Researcher: A lone tryptophan sits on a strand at this site, in the nitrogen regulatory protein P-II from Alphaproteobacteria.

The target sequence is: MITTFRRQKIEILVDAPLVRRVAAAAAGVGIVHYTLVPTLGGVGARGAWSDDQVTGAEAKVLFVAVTGEEKAEALATALAPLLDSHGLMLMIGPVEVVRGEKF

The starting minibinder is: SEIVLNLRGLSPEEKLEAFYEAKEIFEERVKEIDPEGKDVEVFYTPYGAYAAYKASDGTTRKIGIPFKNPIFLN

Computed backbone of the complex, before any changes:
């Protein structure tokens, strides 16, 4: 029998120079474990970017964390002033996680 | 006409073309899911091609296509 726990997955697509600001906001609400996933490229509101850079557009990174509902809401509130920023997109959704002891 | 699922071997210009084609395709997919969905942004990660959009209920949602074989990513 596998026991799962309901949590919130936070995904933030953000310009690389702003990653530290996102991490600082997350730390301020107690979210200290996260993963930074590089993006290979895409098209946003300000045009295309690519990891092999022919456009001059700012590189983007995906900030990923899994946390409880209270901390996820607190982070969304802390980042609300930045949501209109061309360099930040916040996606929050429910996720179930497994806590294994095997490792 | 289809979302490029393997960026390996593409020139920088071909990658940009693939990104814009993905945006067009995802815009069509979003319209099928939510006709008032808007502000489609697309991004590729090592794990797949994704789009985020503003849903009619005001939330930002994500859809995407994971890569079939991650070992063969760029």
């Amino acid at each position: 029998m596998i026991t799962t726990f309901r949590r919130q997955k936070i995904e933030i697509l953000v310009d690389a120079p702003l990653v530290r600001r996102v991490a600082a906001a997350a730390a301020g609400v107690g979210i200290v474990h996260y993963t930074l996933v590089p993006t290979l490229g895409g098209v946003g509101a300000r045009g295309a970017w690519s990891d092999d850079q022919v456009t001059g557009a700012e590189a983007k990174v995906l900030f990923v964390a899994v946390t409880g509902e209270e901390k996820a809401e607190a982070l969304a509130t802390a980042l609300a002033p930045l949501l209109d920023s061309h360099g930040l997109m916040l996606m929050i959704g429910p996720v179930e996680v497994v806590r294994g002891e095997k490792f | 006409s289809e979302i490029v699922l393997n960026l390996r071997g593409l020139s920088p210009e071909e990658k940009l073309e693939a990104f814009y084609e993905a945006k067009e395709i995802f815009e069509e997919r979003v319209k099928e899911i939510d006709p008032e969905g808007k502000d489609v942004e697309v991004f590729y990660t090592p794990y797949g091609a994704y789009a985020a959009y503003k849903a009619s209920d005001g939330t930002t949602r994500k859809i995407g296509i994971p890569f079939k074989n991650p070992i063969f990513l760029n």

How do they meet?

Modeller: The binder's first strand pairs with the target's Leu40 to Val43 through backbone hydrogen bonds, and places a phenylalanine against that tryptophan, Trp49. The binder's first helix lies along the target's Gly41 to Thr55 region. All structures and outcomes here are computed rather than measured, so they may be mistaken.

Researcher: Does mutating the binder's Tyr20 to Glu and Phe43 to Trp make it less effective?

Modeller: Yes, far less effective in the prediction, with no reliable pose. Tyr20, on the first helix, rests on the target's Val43 and Ala48, while Phe43 sits among the target's Leu13, Trp49, Leu62 and Met91. A charge on a nonpolar patch or an oversized ring could each be responsible.

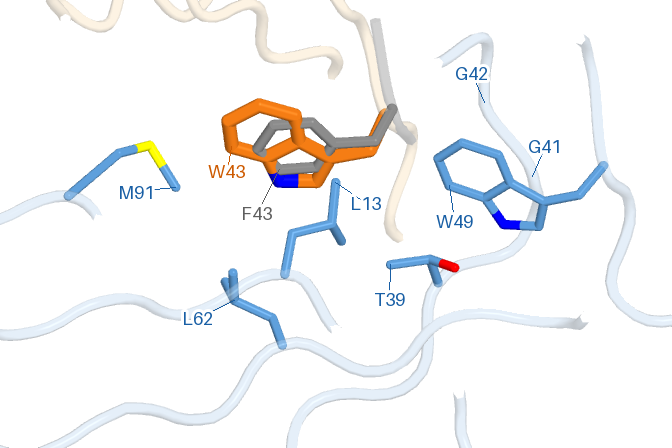
Phe43 to Trp near the target's Leu13, Trp49, Leu62 and Met91, with the old side chain gray, the new one orange and target residues blue. Here and below, any dashes link polar atoms that lie close in one sampled model; the discussion ignores those that don't recur across predictions.

Researcher: Is the Lys15 to Ile candidate an improvement over the starting binder?

Modeller: No, it is predicted to be a large step backward, without a dependable pose. Lys15, on the first helix, forms a salt bridge with Asp52 in a target loop. Isoleucine cannot pair with an acid, which probably explains the loss.

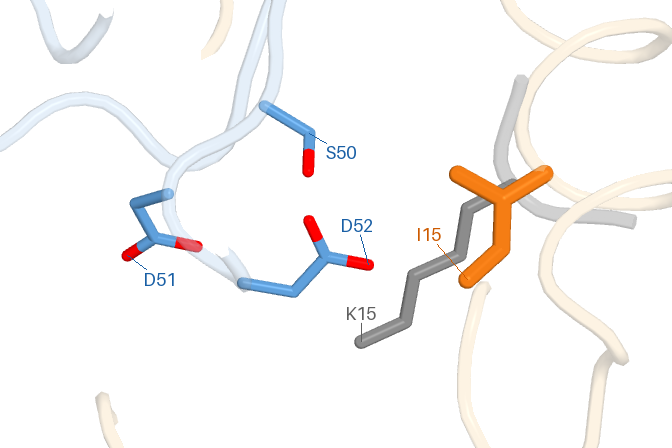
Lys15 to Ile near the target's Ser50, Asp51 and Asp52.

Researcher: Tell me whether Tyr44 to Glu with Ala52 to Leu affects binding.

Modeller: It seems to: predicted binding weakens greatly, and the binder's placement becomes uncertain. Tyr44 makes backbone hydrogen bonds to the target's Leu40 and Gly41, and glutamate, which favors strands less, might unsettle them. Ala52, on the binder's second strand, lies against the target's Met89 and Met91, where leucine may not fit.

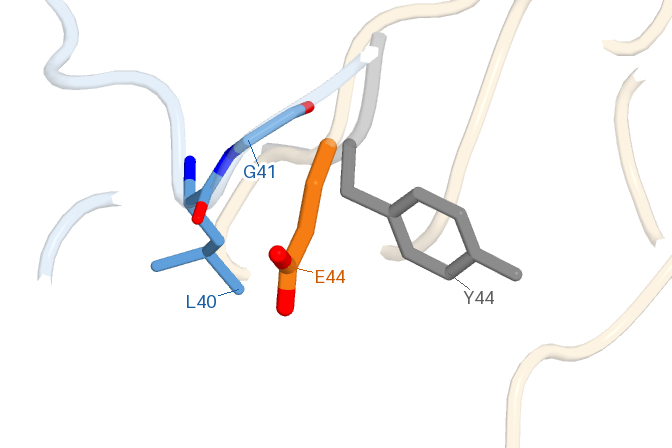
Tyr44 to Glu, laid onto the earlier design's pose, beside the target's Leu40 and Gly41.

Researcher: Summarise the consequence of Phe43 to Val with Thr60 to Asn.

Modeller: Greatly reduced binding is predicted, and no clear pose emerges. Valine probably leaves a gap where the ring meets the target's Leu13 and Trp49. Thr60, on the binder's third strand, touches the target's Met89, a poor partner for a polar amide. Their separate effects are unknown.

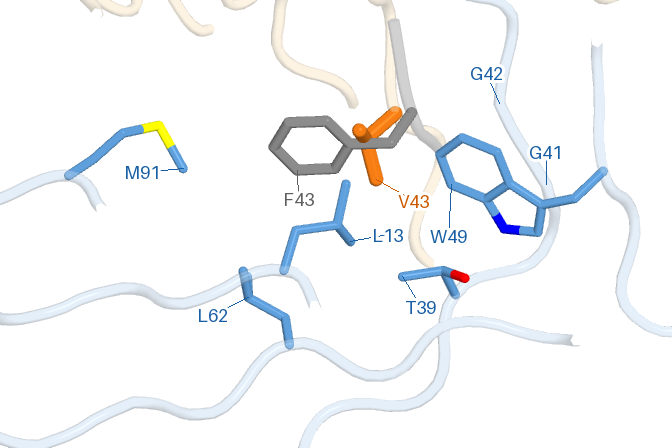
Phe43 to Val near the target's Leu13, Trp49, Leu62 and Met91.

Researcher: How does Lys54 to Arg affect the thermodynamic favorability of binding?

Modeller: It is predicted to stay about the same. Neither side chain keeps steady contact with the target from this second-strand position, and the charge is conserved. The binder's Pro46 picks up the target's Pro38, with no evident benefit. The starting design remains the best design so far.

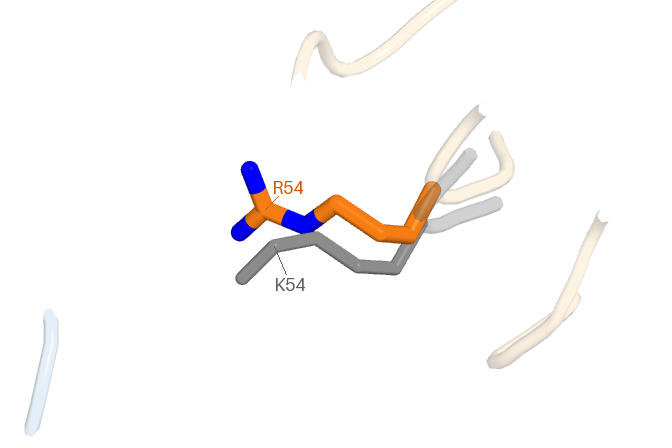
Lys54 to Arg, with no target residue close enough to be drawn.

Researcher: Does Tyr47 to Val make the binder less effective?

Modeller: Yes, far less by prediction, and the pose is no longer trustworthy. Tyr47, in a binder loop, only grazes the target's Val37, so its contacts don't explain a loss this large. It may help shape the binder itself.

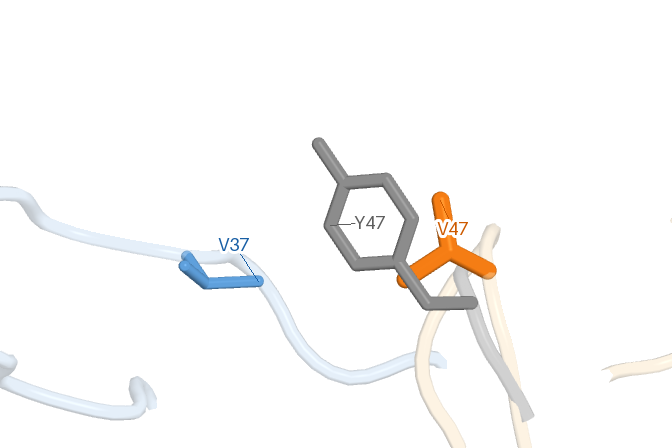
Tyr47 to Val beside the target's Val37.

Researcher: Is Lys15 to Asn with Leu16 to Ile an improvement?

Modeller: No, the prediction is a large step backward, with no settled pose. Neutral asparagine cannot keep the salt bridge to the target's Asp52, consistent with the isoleucine result at that position. Leu16 rests on the target's Thr55, and branching close to the helix backbone may add to the cost.

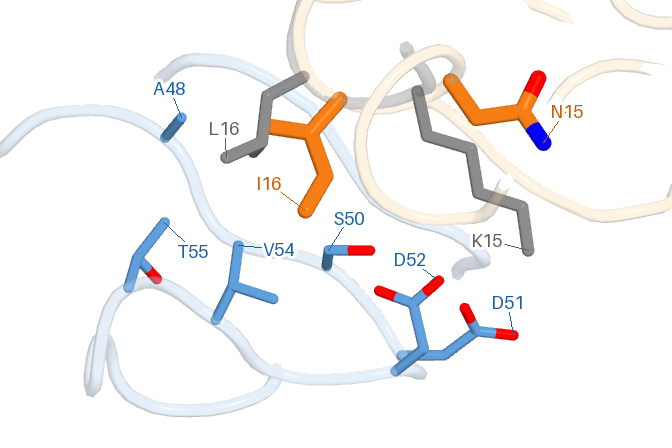
Lys15 to Asn and Leu16 to Ile, laid onto the earlier design's pose, near the target's Asp51, Asp52 and Thr55.

Researcher: Tell me whether Tyr47 to Phe with Ala52 to Lys affects binding.

Modeller: It seems to: modelled binding weakens sharply, leaving no credible pose. Lysine brings length and charge to the spot where alanine meets the target's Met89 and Met91. That looks more disruptive than removing a hydroxyl near the target's Val37, but the binder's position 47 is sensitive too.

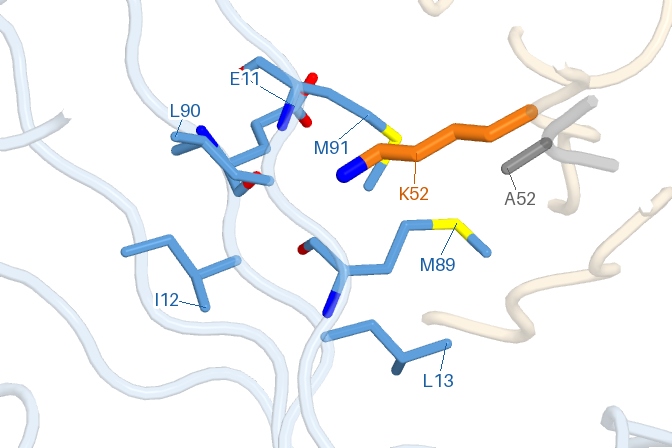
Ala52 to Lys, laid onto the earlier design's pose, near the target's Glu11, Met89 and Met91.

Researcher: Summarise the consequence of Thr60 to Ala.

Modeller: Enhanced binding is predicted, making this the best design so far, and later candidates carry Ala60. Threonine presses on the target's Met89, whereas alanine just brushes Met89, Leu90 and Met91. Elsewhere, the binder's Pro12 trades contact with the target's Val54 for packing and a backbone hydrogen bond with Gln53, and Lys15 packs against the target's Asp52. A few other contacts lapse, but the smaller residue may let the binder seat better overall.

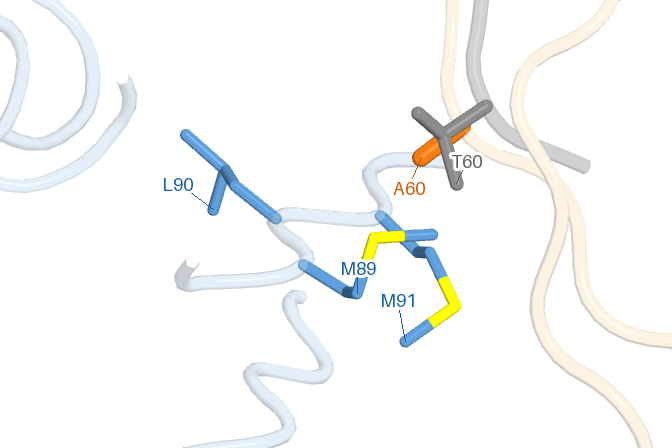
Thr60 to Ala beside the target's Met89, Leu90 and Met91.

Researcher: How do Arg61 to Gln and Leu73 to Phe together affect the favorability of binding?

Modeller: It goes down in the prediction. At the binder's third-strand position 61, either residue scarcely reaches the target's Met91. Leu73, in the binder's tail, lies on the target's Pro38, and phenylalanine holds no steady contact. That is the likelier cause, though the binder's Lys62 also comes near a like charge, the target's Lys9.

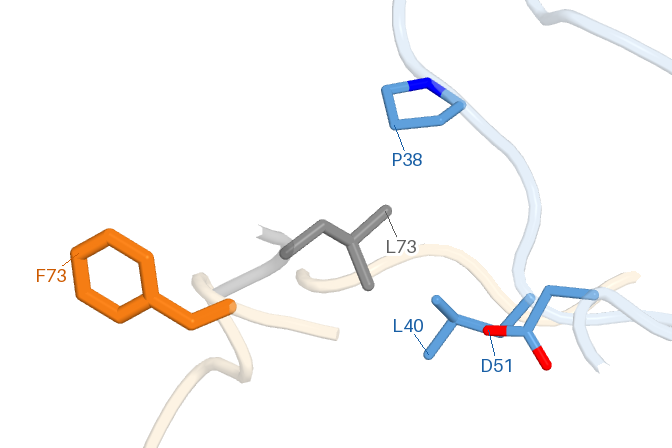
Leu73 to Phe near the target's Pro38, Leu40 and Asp51.

Researcher: Does Phe19 to Leu with Ala60 to Met make the binder less effective?

Modeller: Yes, it is expected to be far less effective. Phe19, on the first helix, covers the target's Gly41, Gly42 and Ser50; glycines leave backbone exposed, which suits a flat ring. Leucine keeps the glycines but loses Ser50. Met60 restores packing on the target's Met89, while the binder's Pro12 loses the target's Asp52 and Gln53. Either mutation could be shifting the helix.

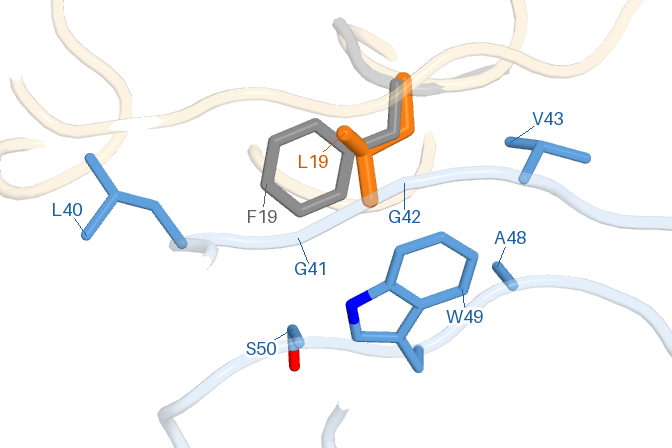
Phe19 to Leu near the target's Gly41, Gly42 and Ser50.

Researcher: Is Lys23 to Tyr an improvement over the best design so far?

Modeller: No, it is a large predicted step backward. Both side chains reach the target's Val43 from the first helix, but with tyrosine the binder's Val42 stops packing on that residue, and Pro12 loses the target's Gln53. The stiff ring may displace neighbors that a flexible lysine accommodates.

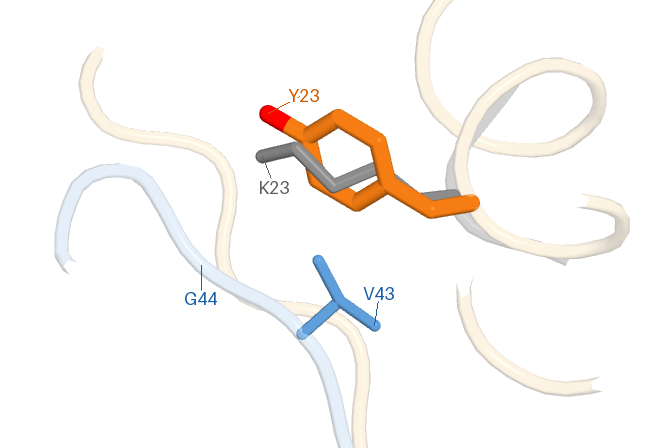
Lys23 to Tyr beside the target's Val43 and Gly44.

Researcher: Tell me whether Val42 to Ala with Phe43 to Trp affects binding.

Modeller: It seems to: computed binding weakens greatly. Ala42 keeps the backbone hydrogen bond to the target's Val43 but gives up packing there. Trp43 retains the target's Leu13, Thr39 and Trp49 and exchanges Leu62 for Met91, while the binder's Pro12 loses the target's Gln53. The larger ring may sit awkwardly, though it is not tested alone.

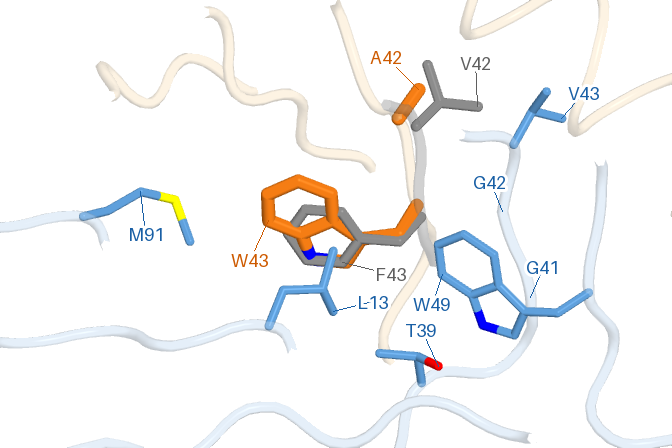
Phe43 to Trp and Val42 to Ala near the target's Leu13, Val43, Trp49 and Met91.

Researcher: Summarise the consequence of Phe43 to Leu with Thr45 to Trp.

Modeller: Much reduced binding is predicted, with the pose left unresolved. Leucine offers the target's Trp49 no aromatic face, and tryptophan may be too bulky where Thr45, on the same binder strand, meets the target's Val37. Every candidate replacing Phe43 fares badly, but each carries a second mutation.

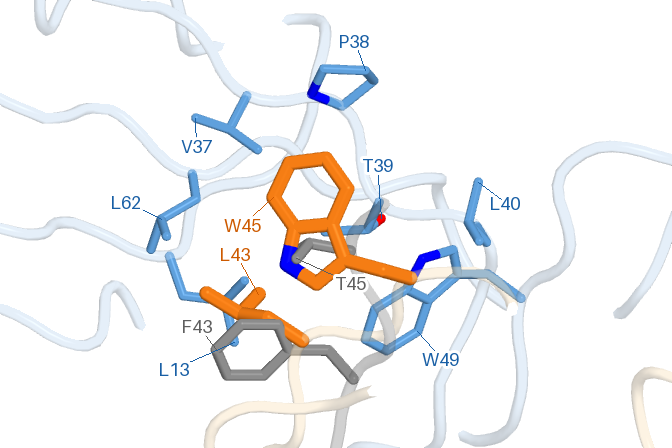
Phe43 to Leu and Thr45 to Trp, laid onto the earlier design's pose, near the target's Leu13, Val37 and Trp49.

Researcher: How do Ala52 to Ser and Ile71 to Asp affect the favorability of binding?

Modeller: It falls steeply in the prediction. Serine still touches the target's Met89 and Met91, but brings a hydroxyl to a nonpolar surface. Ile71, in the binder's tail, covers the target's Leu40, and aspartate loses that contact. Both plausibly weaken hydrophobic packing. The binder's Glu41 also loses a salt bridge with the target's Lys60.

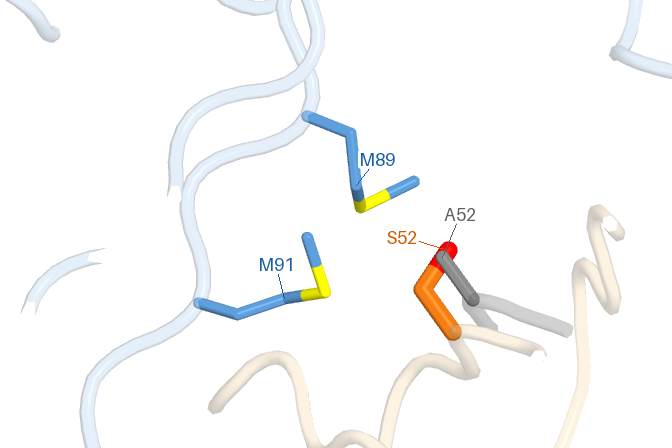
Ala52 to Ser beside the target's Met89 and Met91.

Researcher: Does Glu41 to Met with Val42 to Ala make the binder less effective?

Modeller: No, it is predicted to be more effective, and becomes the best design so far, with both mutations kept. Glu41, on the first strand, touches the target's Gly44 and pairs with its Lys60. Methionine gives up the salt bridge but packs on both, and adds the target's Leu13 and Trp49. Ala42 retains the backbone bond to the target's Val43. The wider nonpolar contact probably helps, although neither mutation is isolated. Ala42 is evidently tolerated here, which points to Trp43 in their earlier pairing.

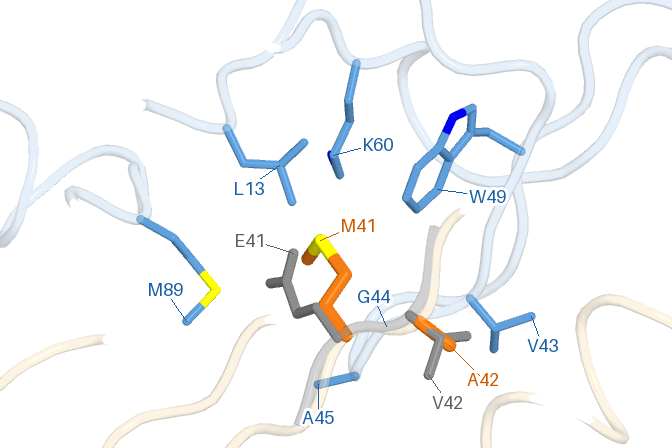
Glu41 to Met and Val42 to Ala near the target's Leu13, Val43, Gly44, Trp49 and Lys60.

Researcher: Is Ala42 to Gln with Lys62 to Trp an improvement on that?

Modeller: No, it is predicted to be a large step backward, lacking a reliable pose. Glutamine may crowd the strand pairing at the target's Val43. Lys62, on the binder's third strand, packs on the target's Met91 and Glu11 and forms a salt bridge with the latter, which tryptophan cannot do.

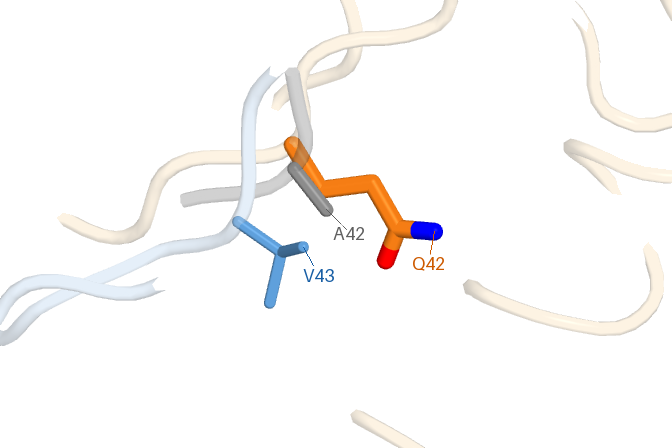
Ala42 to Gln beside the target's Val43.

Researcher: Which design is best overall?

Modeller: The one carrying Glu41 to Met, Val42 to Ala and Thr60 to Ala. Its predicted binding is far better than the start's, and its interface is modelled with confidence.

Its sequence is: SEIVLNLRGLSPEEKLEAFYEAKEIFEERVKEIDPEGKDVMAFYTPYGAYAAYKASDGTARKIGIPFKNPIFLN

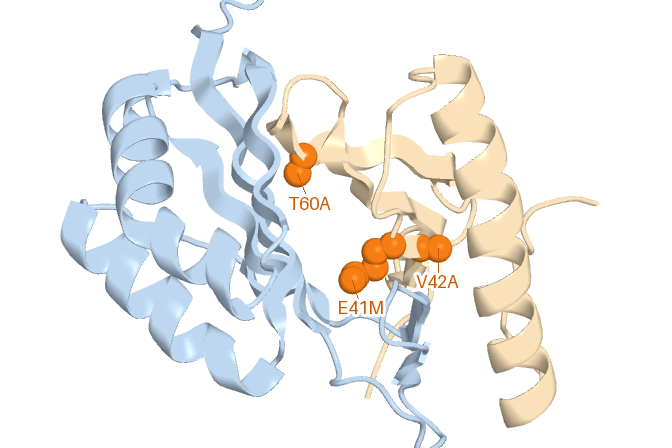
The final complex, with the target pale blue, the binder pale orange and the side chains that differ from the start as orange spheres.

Researcher: What does this target want from a binder?

Modeller: The predictions favor a strand paired with the target's Leu40 to Val43 through the binder's Ala42 and Tyr44, with Met41 and Phe43 against the target's Leu13 and Trp49. They favor alanine at binder positions 52 and 60, near the target's methionines, and positive charges at Lys15, facing the target's Asp51 and Asp52, and Lys62, facing its Glu11. The binder's Phe19 and Tyr20 supply rings along the helix, and its nonpolar tail covers the target's Pro38 and Leu40.

The clearest things to avoid, from single mutations, are isoleucine at binder position 15, tyrosine at 23 and valine at 47. Paired mutations suggest, less firmly, avoiding replacements for Phe43, bulk at 42, 45, 52 or 60, and polar groups against the target's nonpolar patches.